# Fitting an antibody to a HicA toxin

The binder covers a patch of β-strands and loops, bordered by helices, on a type II toxin-antitoxin system HicA family toxin from Pseudomonadota. The patch is rich in arginine but also exposes acidic side chains. All structures here are computed, and every effect on binding comes from a calculation rather than an experiment.

Target: MNGREFVRRARGYAKRTSQAFSFDARRGKGSHGVLYLGDRRTVVQHGELKPGTLRNMLRQLEIPKEDF

Starting antibody Fv: VH: EVQLQQSGAELVKPGASVKLSCTASGFTKKNNYLHWVKQRPEKGLEWIGRIVIYKGKTKYDPKFQDKATITADTSSNTAYLQLSSLTSEDTAVYYCAGIINATFKYWGQGTTLTVSS VL: DIQMTQSPASLSASVGETVTITCRASGNIIDNVAWYQQKQGKSPQLLVYNADRLADGVPSRFSGSGSGTQYSLKINSLQPEDFGSYYCQHSDQYPTTFGGGTKLEIK

In silico complex, binder last:
């Protein structure tokens, strides 16, 4: 899964759970941007997401792996 | 703009309970997270917990789990912090805080609670 | 739980000086750090979020930096209004916690 796909799925999750969602793409240096979900946030890297990175992103956003 | 108005100062006796309030204006249905923070002069800032006002869903720091109960009234956009079995350790200023960018951007003015025997 | 160890606990400086306050997290918090200023008798105010992003209206003399477990707040060219207390906070996981604070006093 790459960063764009992660943002797309997180937006869908926010809609299903009625949570605030925004994505700030202005973080340019090597990063894709910052994703906000409810009172949580995570950094979204450009390109393919390693399994450990993906696990940490879901943890930070409190998204259950089975719901993503 | 989000604004948070807290209830007035409280002077209470040990063993009693108290219920503090925080009324939000400018919150949207999706931006309805309200956090409570305790401040004693020598201990700094301590996060108590938070509530999702329109869902009633709470999270607590475990050390406040048996001390604090956070509730909300969605019709008045108000969150409440109830503190039970008060001791001198509960003497503090209590803040409510609202979220932007997953951080505490909006703060109430604080409510001073004094527990005095 | 993640603890934030903030240093120094107090700091004395003159107007025009540059100061640095540090926070160390007990685990990697992946830039999920905020910094707050609290003036005597007032509520905290957000200065920095995401480790290095200035909140709206915060003067550019404030800057945040760091990664992993080590983070810093730098104040260039101190002004009289900068004296007060400063706190770091992580929001990597619940519970979110604050550093012990730094009291910045005028010399």
């Amino acid at each position: 899964m790459n960063g764009r796909e992660f943002v797309r799925r997180a937006r869908g999750y926010a809609k299903r759970t009625s949570q605030a969602f925004s994505f700030d793409a202005r973080r340019g240096k090597g990063s894709h941007g910052v994703l906000y979900l409810g009172d949580r946030r995570t950094v979204v890297q450009h390109g393919e997401l390693k399994p450990g990175t993906l696990r940490n992103m879901l943890r930070q956003l409190e998204i259950p792996k089975e719901d993503f | 703009e989000v604004q948070l108005q807290q209830s007035g100062a409280e002077l209470v006796k040990p063993g009693a309970s108290v219920k503090l309030s925080c009324t939000a204006s400018g919150f949207t249905k999706k931006n309805n997270y309200l956090h409570w923070v305790k401040q004693r002069p020598e201990k700094g800032l301590e996060w108590i917990g938070r509530i999702v006002i329109y869902k009633g869903k709470t999270k607590y720091d475990p050390k406040f789990q048996d001390k604090a109960t956070i509730t909300a009234d969605t019709s008045s956009n108000t969150a409440y912090l109830q503190l039970s079995s008060l001791t001198s350790e509960d003497t503090a200023v209590y803040y409510c805080a609202g979220i932007i960018n997953a951080t505490f951007k909006y703060w109430g003015q604080g409510t001073t609670l004094t527990v005095s025997s | 739980d993640i603890q934030m160890t903030q240093s120094p606990a107090s700091l004395s400086a003159s107007v025009g000086e540059t100061v640095t306050i540090t926070c160390r997290a007990s685990g990697n918090i992946i830039d999920n750090v905020a910094w707050y200023q609290q003036k005597q008798g007032k509520s905290p105010q957000l200065l920095v979020y995401n480790a290095d992003r200035l909140a709206d209206g915060v003067p550019s003399r404030f800057s945040g930096s760091g990664s992993g477990t080590q983070y810093s707040l730098k104040i260039n060219s101190l002004q009289p209004e900068d004296f007060g207390s400063y706190y770091c906070q992580h929001s990597d996981q619940y519970p979110t916690t604050f550093g012990g604070g730094t009291k910045l006093e005028i010399k």

Numbering is sequential along each chain. Antibody residues are marked VH or VL, and unmarked residues belong to the target. Each mutant is made from, and compared with, the parent sequence, the best design so far.

## 1. VH N31S, VH V52F, VL Y94F

VH N31 in CDR-H1 grazes A20, and VH V52 in CDR-H2 has no lasting contact. VL Y94 in CDR-L3 hydrogen-bonds to D39 and lies against R40 and E62.

The mutant ranks higher and becomes the parent sequence. VL F94 keeps the packing without the hydrogen bond, VH S31 still grazes A20, and VH F52 brushes S18 and Q19. VH K30 and VH Y54 now meet S18, and VH K30 gains a main-chain bond with A20, while VH K55 loses its bond to T17. A closer fit along this loop may explain the gain.

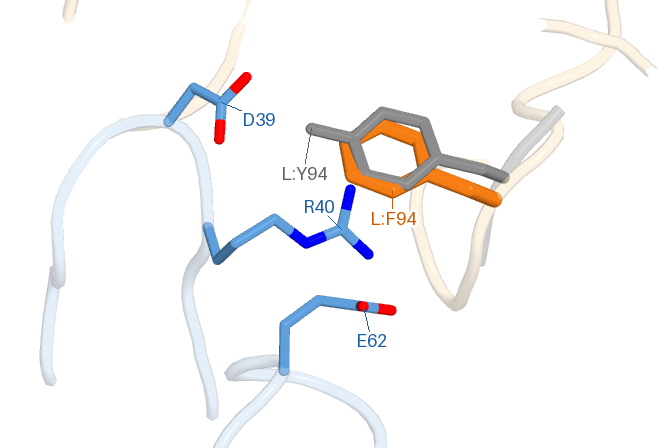
VL Y94F beside D39, R40 and E62, with the old side chain gray, the new one orange and target residues blue. Only one of the repeated predictions is pictured each time, with dashes for its possible hydrogen bonds; the text counts only contacts that most of the models share.

## 2. VL I30D, D31G, N32S, Q93I

In CDR-L1, VL I30 and VL D31 hydrogen-bond to R41 through the backbone, and VL N32 rests against it. VL Q93 skims R40 and R59.

Predicted binding is stronger, and all four edits are carried forward. VL D30 keeps its bond and adds V43, VL S32 still meets R41, and VL G31 only grazes it. VL I93 settles against Q60. VH R50 gains a salt bridge to E62 as VL D92 loses one to R59. Better packing may contribute, but no single edit can be credited.

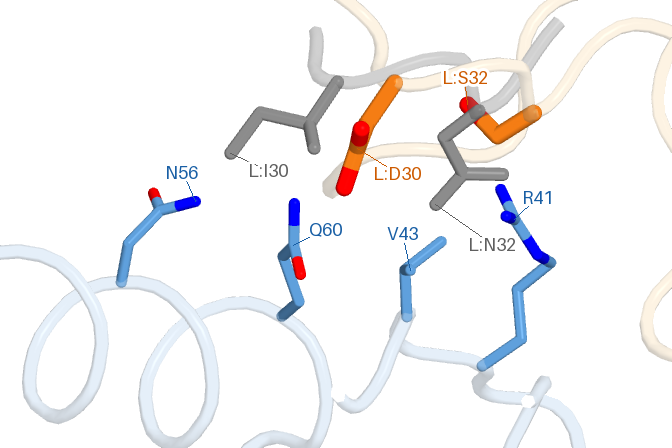
VL I30D and N32S with R41, V43, N56 and Q60.

## 3. VH K30D, VH Y33F, VH N101S, VL I93D

VH K30 lies along S18–A20. VH Y33 hydrogen-bonds to Q19 and covers G38 and D39. VH N101 in CDR-H3 touches Y36, and VL I93 touches Q60.

Predicted affinity is much lower. VH F33 and VH S101 still pack, but the bond to Q19 disappears and VH D30 merely grazes A20. VL D93 pairs with R59, while VL S91 and VL D92 lose their bonds to R40. One new salt bridge apparently cannot offset losses on both chains.

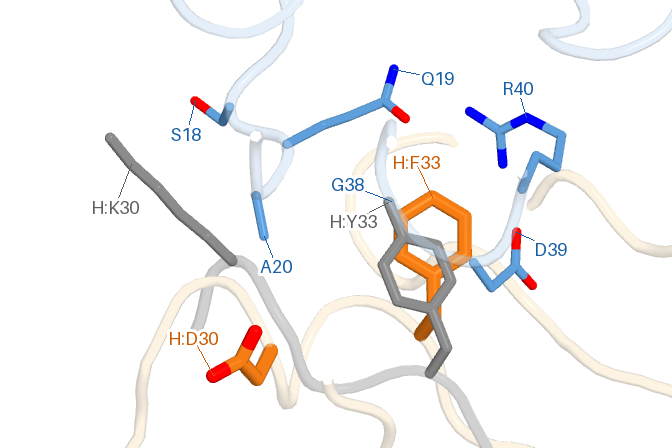
VH Y33F and K30D with S18–A20 and G38–R40.

## 4. VH Y33M, F52L, K55R

VH Y33 spans Q19, G38 and D39, while VH F52 and VH K55 lightly touch the region around T17 and S18.

This mutant ranks far lower. VH L52 packs against Q19 and VH R55 against T17. VH M33 still covers G38 and D39 but makes no bond to Q19, and the VH R50 bridge to E62 is lost. As in mutant 3, nonpolar packing seems an incomplete substitute for tyrosine.

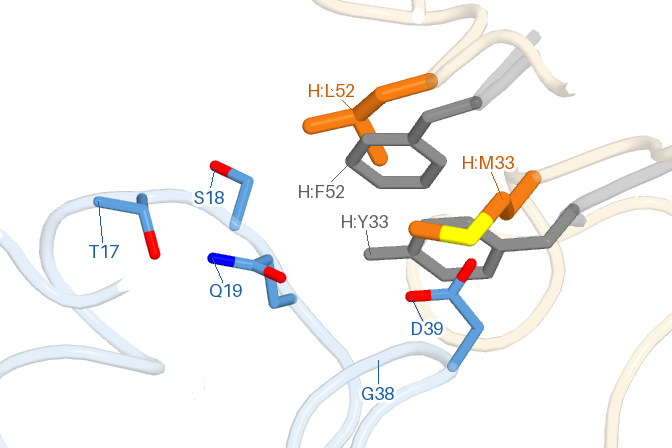
VH Y33M and F52L with T17–Q19, G38 and D39.

## 5. VH K30S, VH A102G, VL S32A, VL R53N

VH K30 follows S18–A20, and VH A102 nestles among Y36, R40 and R41. VL S32 touches R41, and VL R53 in CDR-L2 pairs with D24.

Predicted binding is weaker. VH S30 preserves the main-chain bond to A20, but VH G102 and VL A32 make only glancing contacts. VL N53 loses the salt bridge, and VH K59 loses its bridge to E62. Trimming these side chains probably loosens the fit.

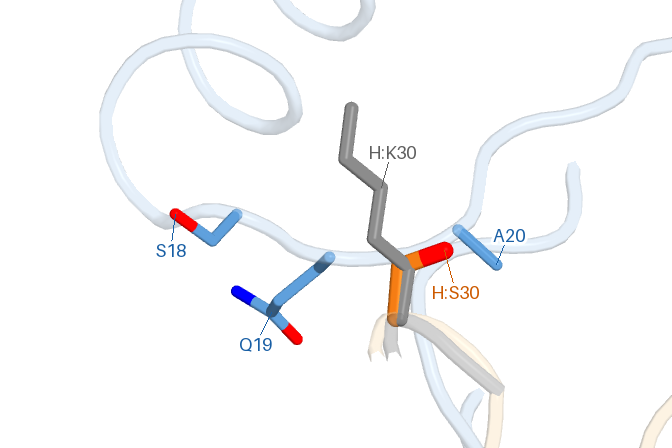
VH K30S beside S18, Q19 and A20.

## 6. VH K30S, VH Y33D, VL I93Q, VL F94N

VH K30 and VH Y33 hold the S18–A20 loop, with the tyrosine also covering G38 and D39. VL I93 meets Q60, and VL F94 meets R40 and E62.

The result ranks far lower. VH D33 puts a negative charge beside D39, which loses its bond to VH H35. VH S30 and VL N94 retain only faint contacts, and VL Q93 has no steady one. Repulsion and the loss of two aromatic rings are plausible causes.

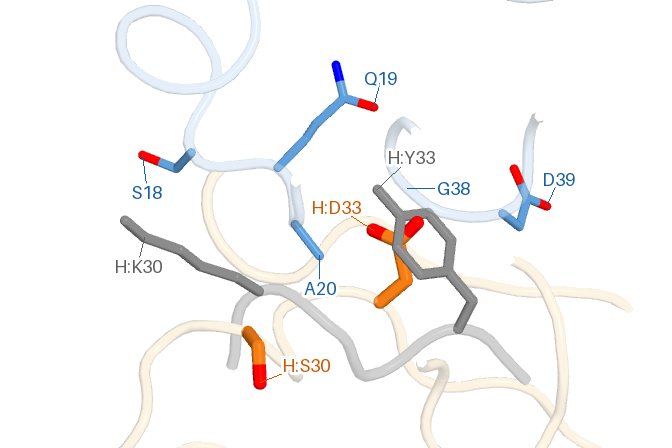
VH Y33D and K30S with S18–A20, G38 and D39.

## 7. VH R50H, VL I29V, VL N50G

VH R50 bridges D39 and E62, VL I29 grazes R41, and VL N50 hydrogen-bonds to Y36 and R41.

Predicted affinity is far lower. VH H50 offers only a hydrogen bond to D39, VL V29 loses contact, and VL G50 just brushes Y36. Histidine is shorter than arginine and mostly neutral, and glycine has no side chain, so two polar anchors are probably compromised together.

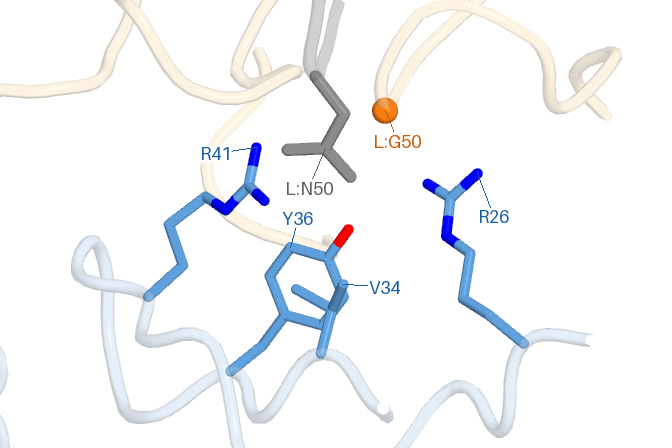
VL N50G with R26, V34, Y36 and R41.

## 8. VH S31N, VL D92Y, VL I93Q

VH S31 grazes A20. VL D92 hydrogen-bonds to Q60 and, through the backbone, to R40. VL I93 rests on Q60.

The ranking is essentially unchanged, and the parent sequence stays. VH N31 still grazes A20, VL Y92 bonds to N56 and Q60, and VL Q93 bonds to R59. Both CDR-L3 backbone bonds to R40 disappear, so the new helix contacts may compensate for them.

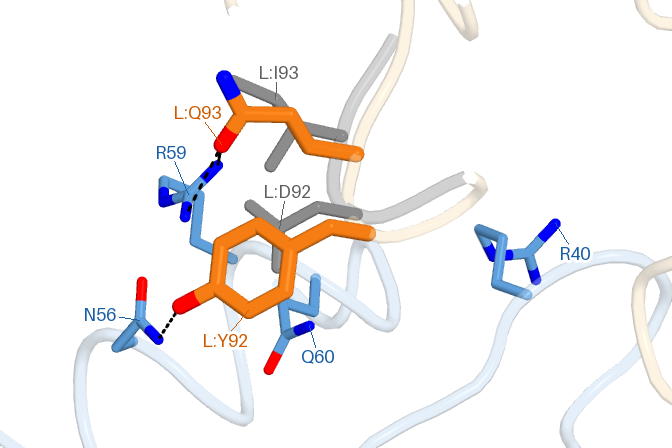
VL D92Y and I93Q with R40, N56, R59 and Q60.

## 9. VH Y54D, VH I99L, VL D30S, VL S91G

VH Y54 touches S18, and VH I99 touches D39. VL D30 meets V43 and makes a backbone bond to R41, as VL S91 does to R40.

This combination ranks lower. Both backbone bonds survive, and VH L99 still meets D39. However, VH D54 leaves S18, VL S30 leaves V43, and VL S32 no longer packs against R41. Scattered packing losses are the likely cost.

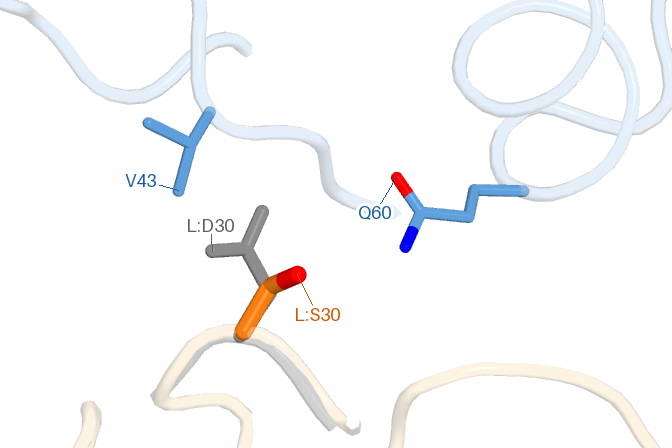
VL D30S near V43 and Q60.

## 10. VH Y54R, K57I, I99V

VH Y54 lies against S18 and VH I99 against D39, while VH K57 has no lasting contact.

Predicted binding is about the same, so the edits are not kept. VH R54 and VH V99 preserve the packing, and VH I57 stays clear. These positions seem to tolerate changes that maintain their contacts.

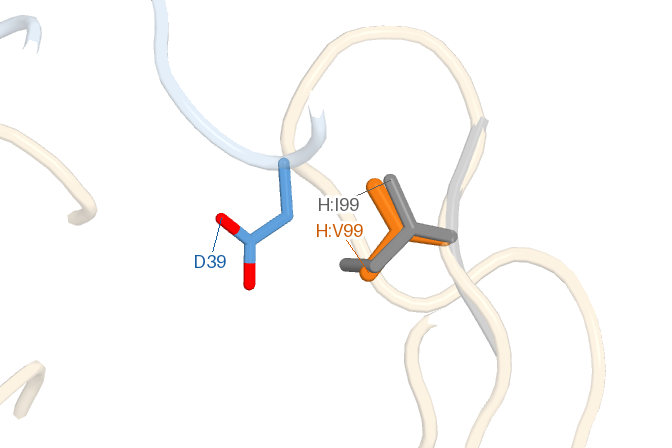
VH I99V beside D39.

## 11. VH S31A, H35S, R50L

VH S31 skims A20, VH H35 hydrogen-bonds to D39, and VH R50 pairs with D39 and E62.

The mutant ranks far lower, and its position on the target is too uncertain to assign contacts. Short serine and nonpolar leucine would probably deprive D39 of two polar partners.

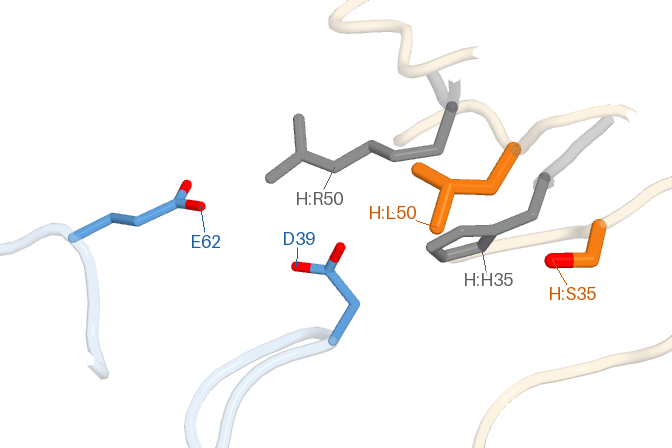
VH R50L and H35S with D39 and E62.

## 12. VH A102G, VL G31D, VL R53A, VL S91G

VH A102 fits among Y36, R40 and R41, and VL G31 grazes R41. VL R53 pairs with D24, and VL S91 makes a backbone bond to R40.

Predicted binding is much weaker, with no reliable binding geometry. As in mutant 5, the VH A102 methyl group and the VL R53 charge are removed together. Their loss may contribute, as may the extra flexibility of two new glycines.

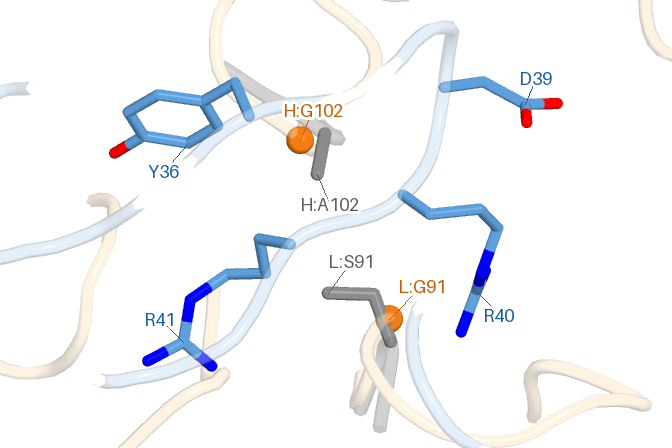
VH A102G and VL S91G, laid onto the parent's pose, with Y36 and D39–R41.

## 13. VH H35K, VL N50D, VL S91M

VH H35 hydrogen-bonds to D39, VL N50 to Y36 and R41, and VL S91, through the backbone, to R40.

Predicted affinity is much lower, even though VH K35 forms a salt bridge with D39 and VL D50 forms one with R41. VL M91 loses the backbone bond, and VH A102 parts from R41. The contacts do not readily explain so large a drop, although crowding or the cost of burying charges could.

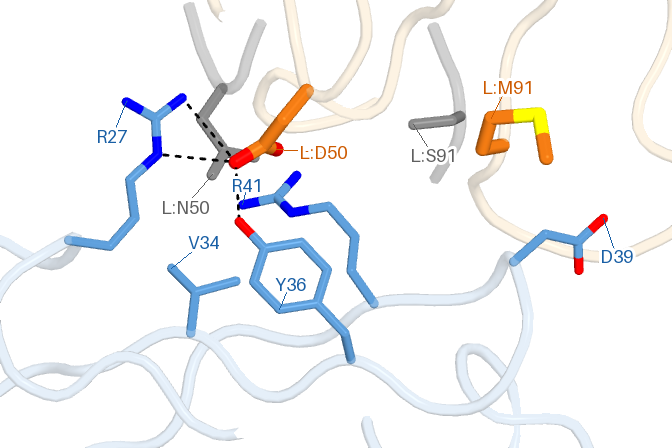
VL N50D and S91M with R27, V34, Y36, D39 and R41.

## 14. VH S31L, VH R50Y, VL D30N, VL S32D

VH S31 grazes A20, and VH R50 bridges D39 and E62. VL D30 contacts R41 and V43, and VL S32 contacts R41.

This mutant ranks far lower and cannot be placed with confidence. Tyrosine, like histidine and leucine before it, lacks arginine's firm positive charge. That shared loss suggests a cause, although VH R50 is never edited alone.

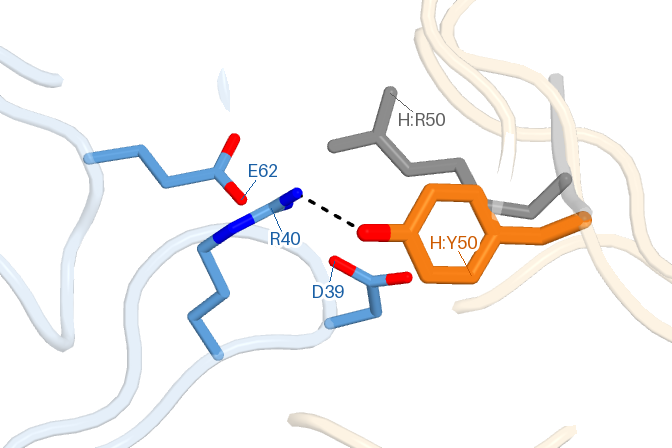
VH R50Y with D39, R40 and E62.

## 15. VH A102N, VL G31E, VL S91W

VH A102 sits among Y36, R40 and R41, VL G31 skims R41, and VL S91 makes its backbone bond to R40.

Predicted binding is far weaker. VL E31 gains a salt bridge to R26, but VH N102 keeps only Y36, and VL W91 just brushes D39 and R41. The VH H35 bond to D39 and the VH R50 bridge to E62 also disappear. The larger side chains probably disturb a closely fitted center.

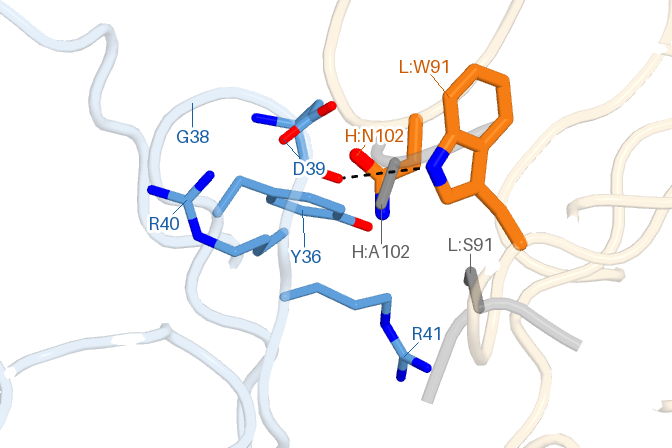
VH A102N and VL S91W with Y36 and G38–R41.

## The resulting design

Mutant 2 is the best overall, ranking above the start with a confidently predicted interface. It carries VH N31S and V52F, together with VL I30D, D31G, N32S, Q93I and Y94F.

Its sequence: VH: EVQLQQSGAELVKPGASVKLSCTASGFTKKSNYLHWVKQRPEKGLEWIGRIFIYKGKTKYDPKFQDKATITADTSSNTAYLQLSSLTSEDTAVYYCAGIINATFKYWGQGTTLTVSS VL: DIQMTQSPASLSASVGETVTITCRASGNIDGSVAWYQQKQGKSPQLLVYNADRLADGVPSRFSGSGSGTQYSLKINSLQPEDFGSYYCQHSDIFPTTFGGGTKLEIK

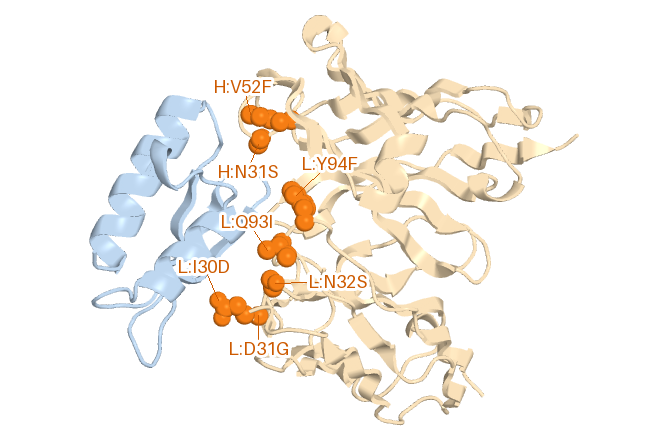
The whole complex, with the target pale blue, the binder pale orange and side chains that differ from the start as orange spheres.

## What the target wants

Because the edits come in groups, preferences at single positions remain inferences. The predictions favor surrounding D39 with VH H35, VH R50 and VH Y33: a hydrogen-bonding ring, a long cation that also reaches E62, and an aromatic side chain that also bonds to Q19. VH K59 gives E62 another positive partner.

Against Y36, R40 and R41, they favor small side chains at VH A102 and VL S91, a neutral amide at VL N50, and backbone bonds from CDR-L1 and CDR-L3. Around the edge, they favor VH K30 along S18–A20, VL F94 against R40 and E62, and the salt bridges from VL R53 to D24 and VL D52 to R26. VH 54, VH 57, VH 99, VL 92 and VL 93 allow some variation.

The predictions argue against placing an acid beside D39, removing the charge at VH 50, enlarging VH 102 or VL 91 or reducing them to glycine, and trading an established fit for extra salt bridges.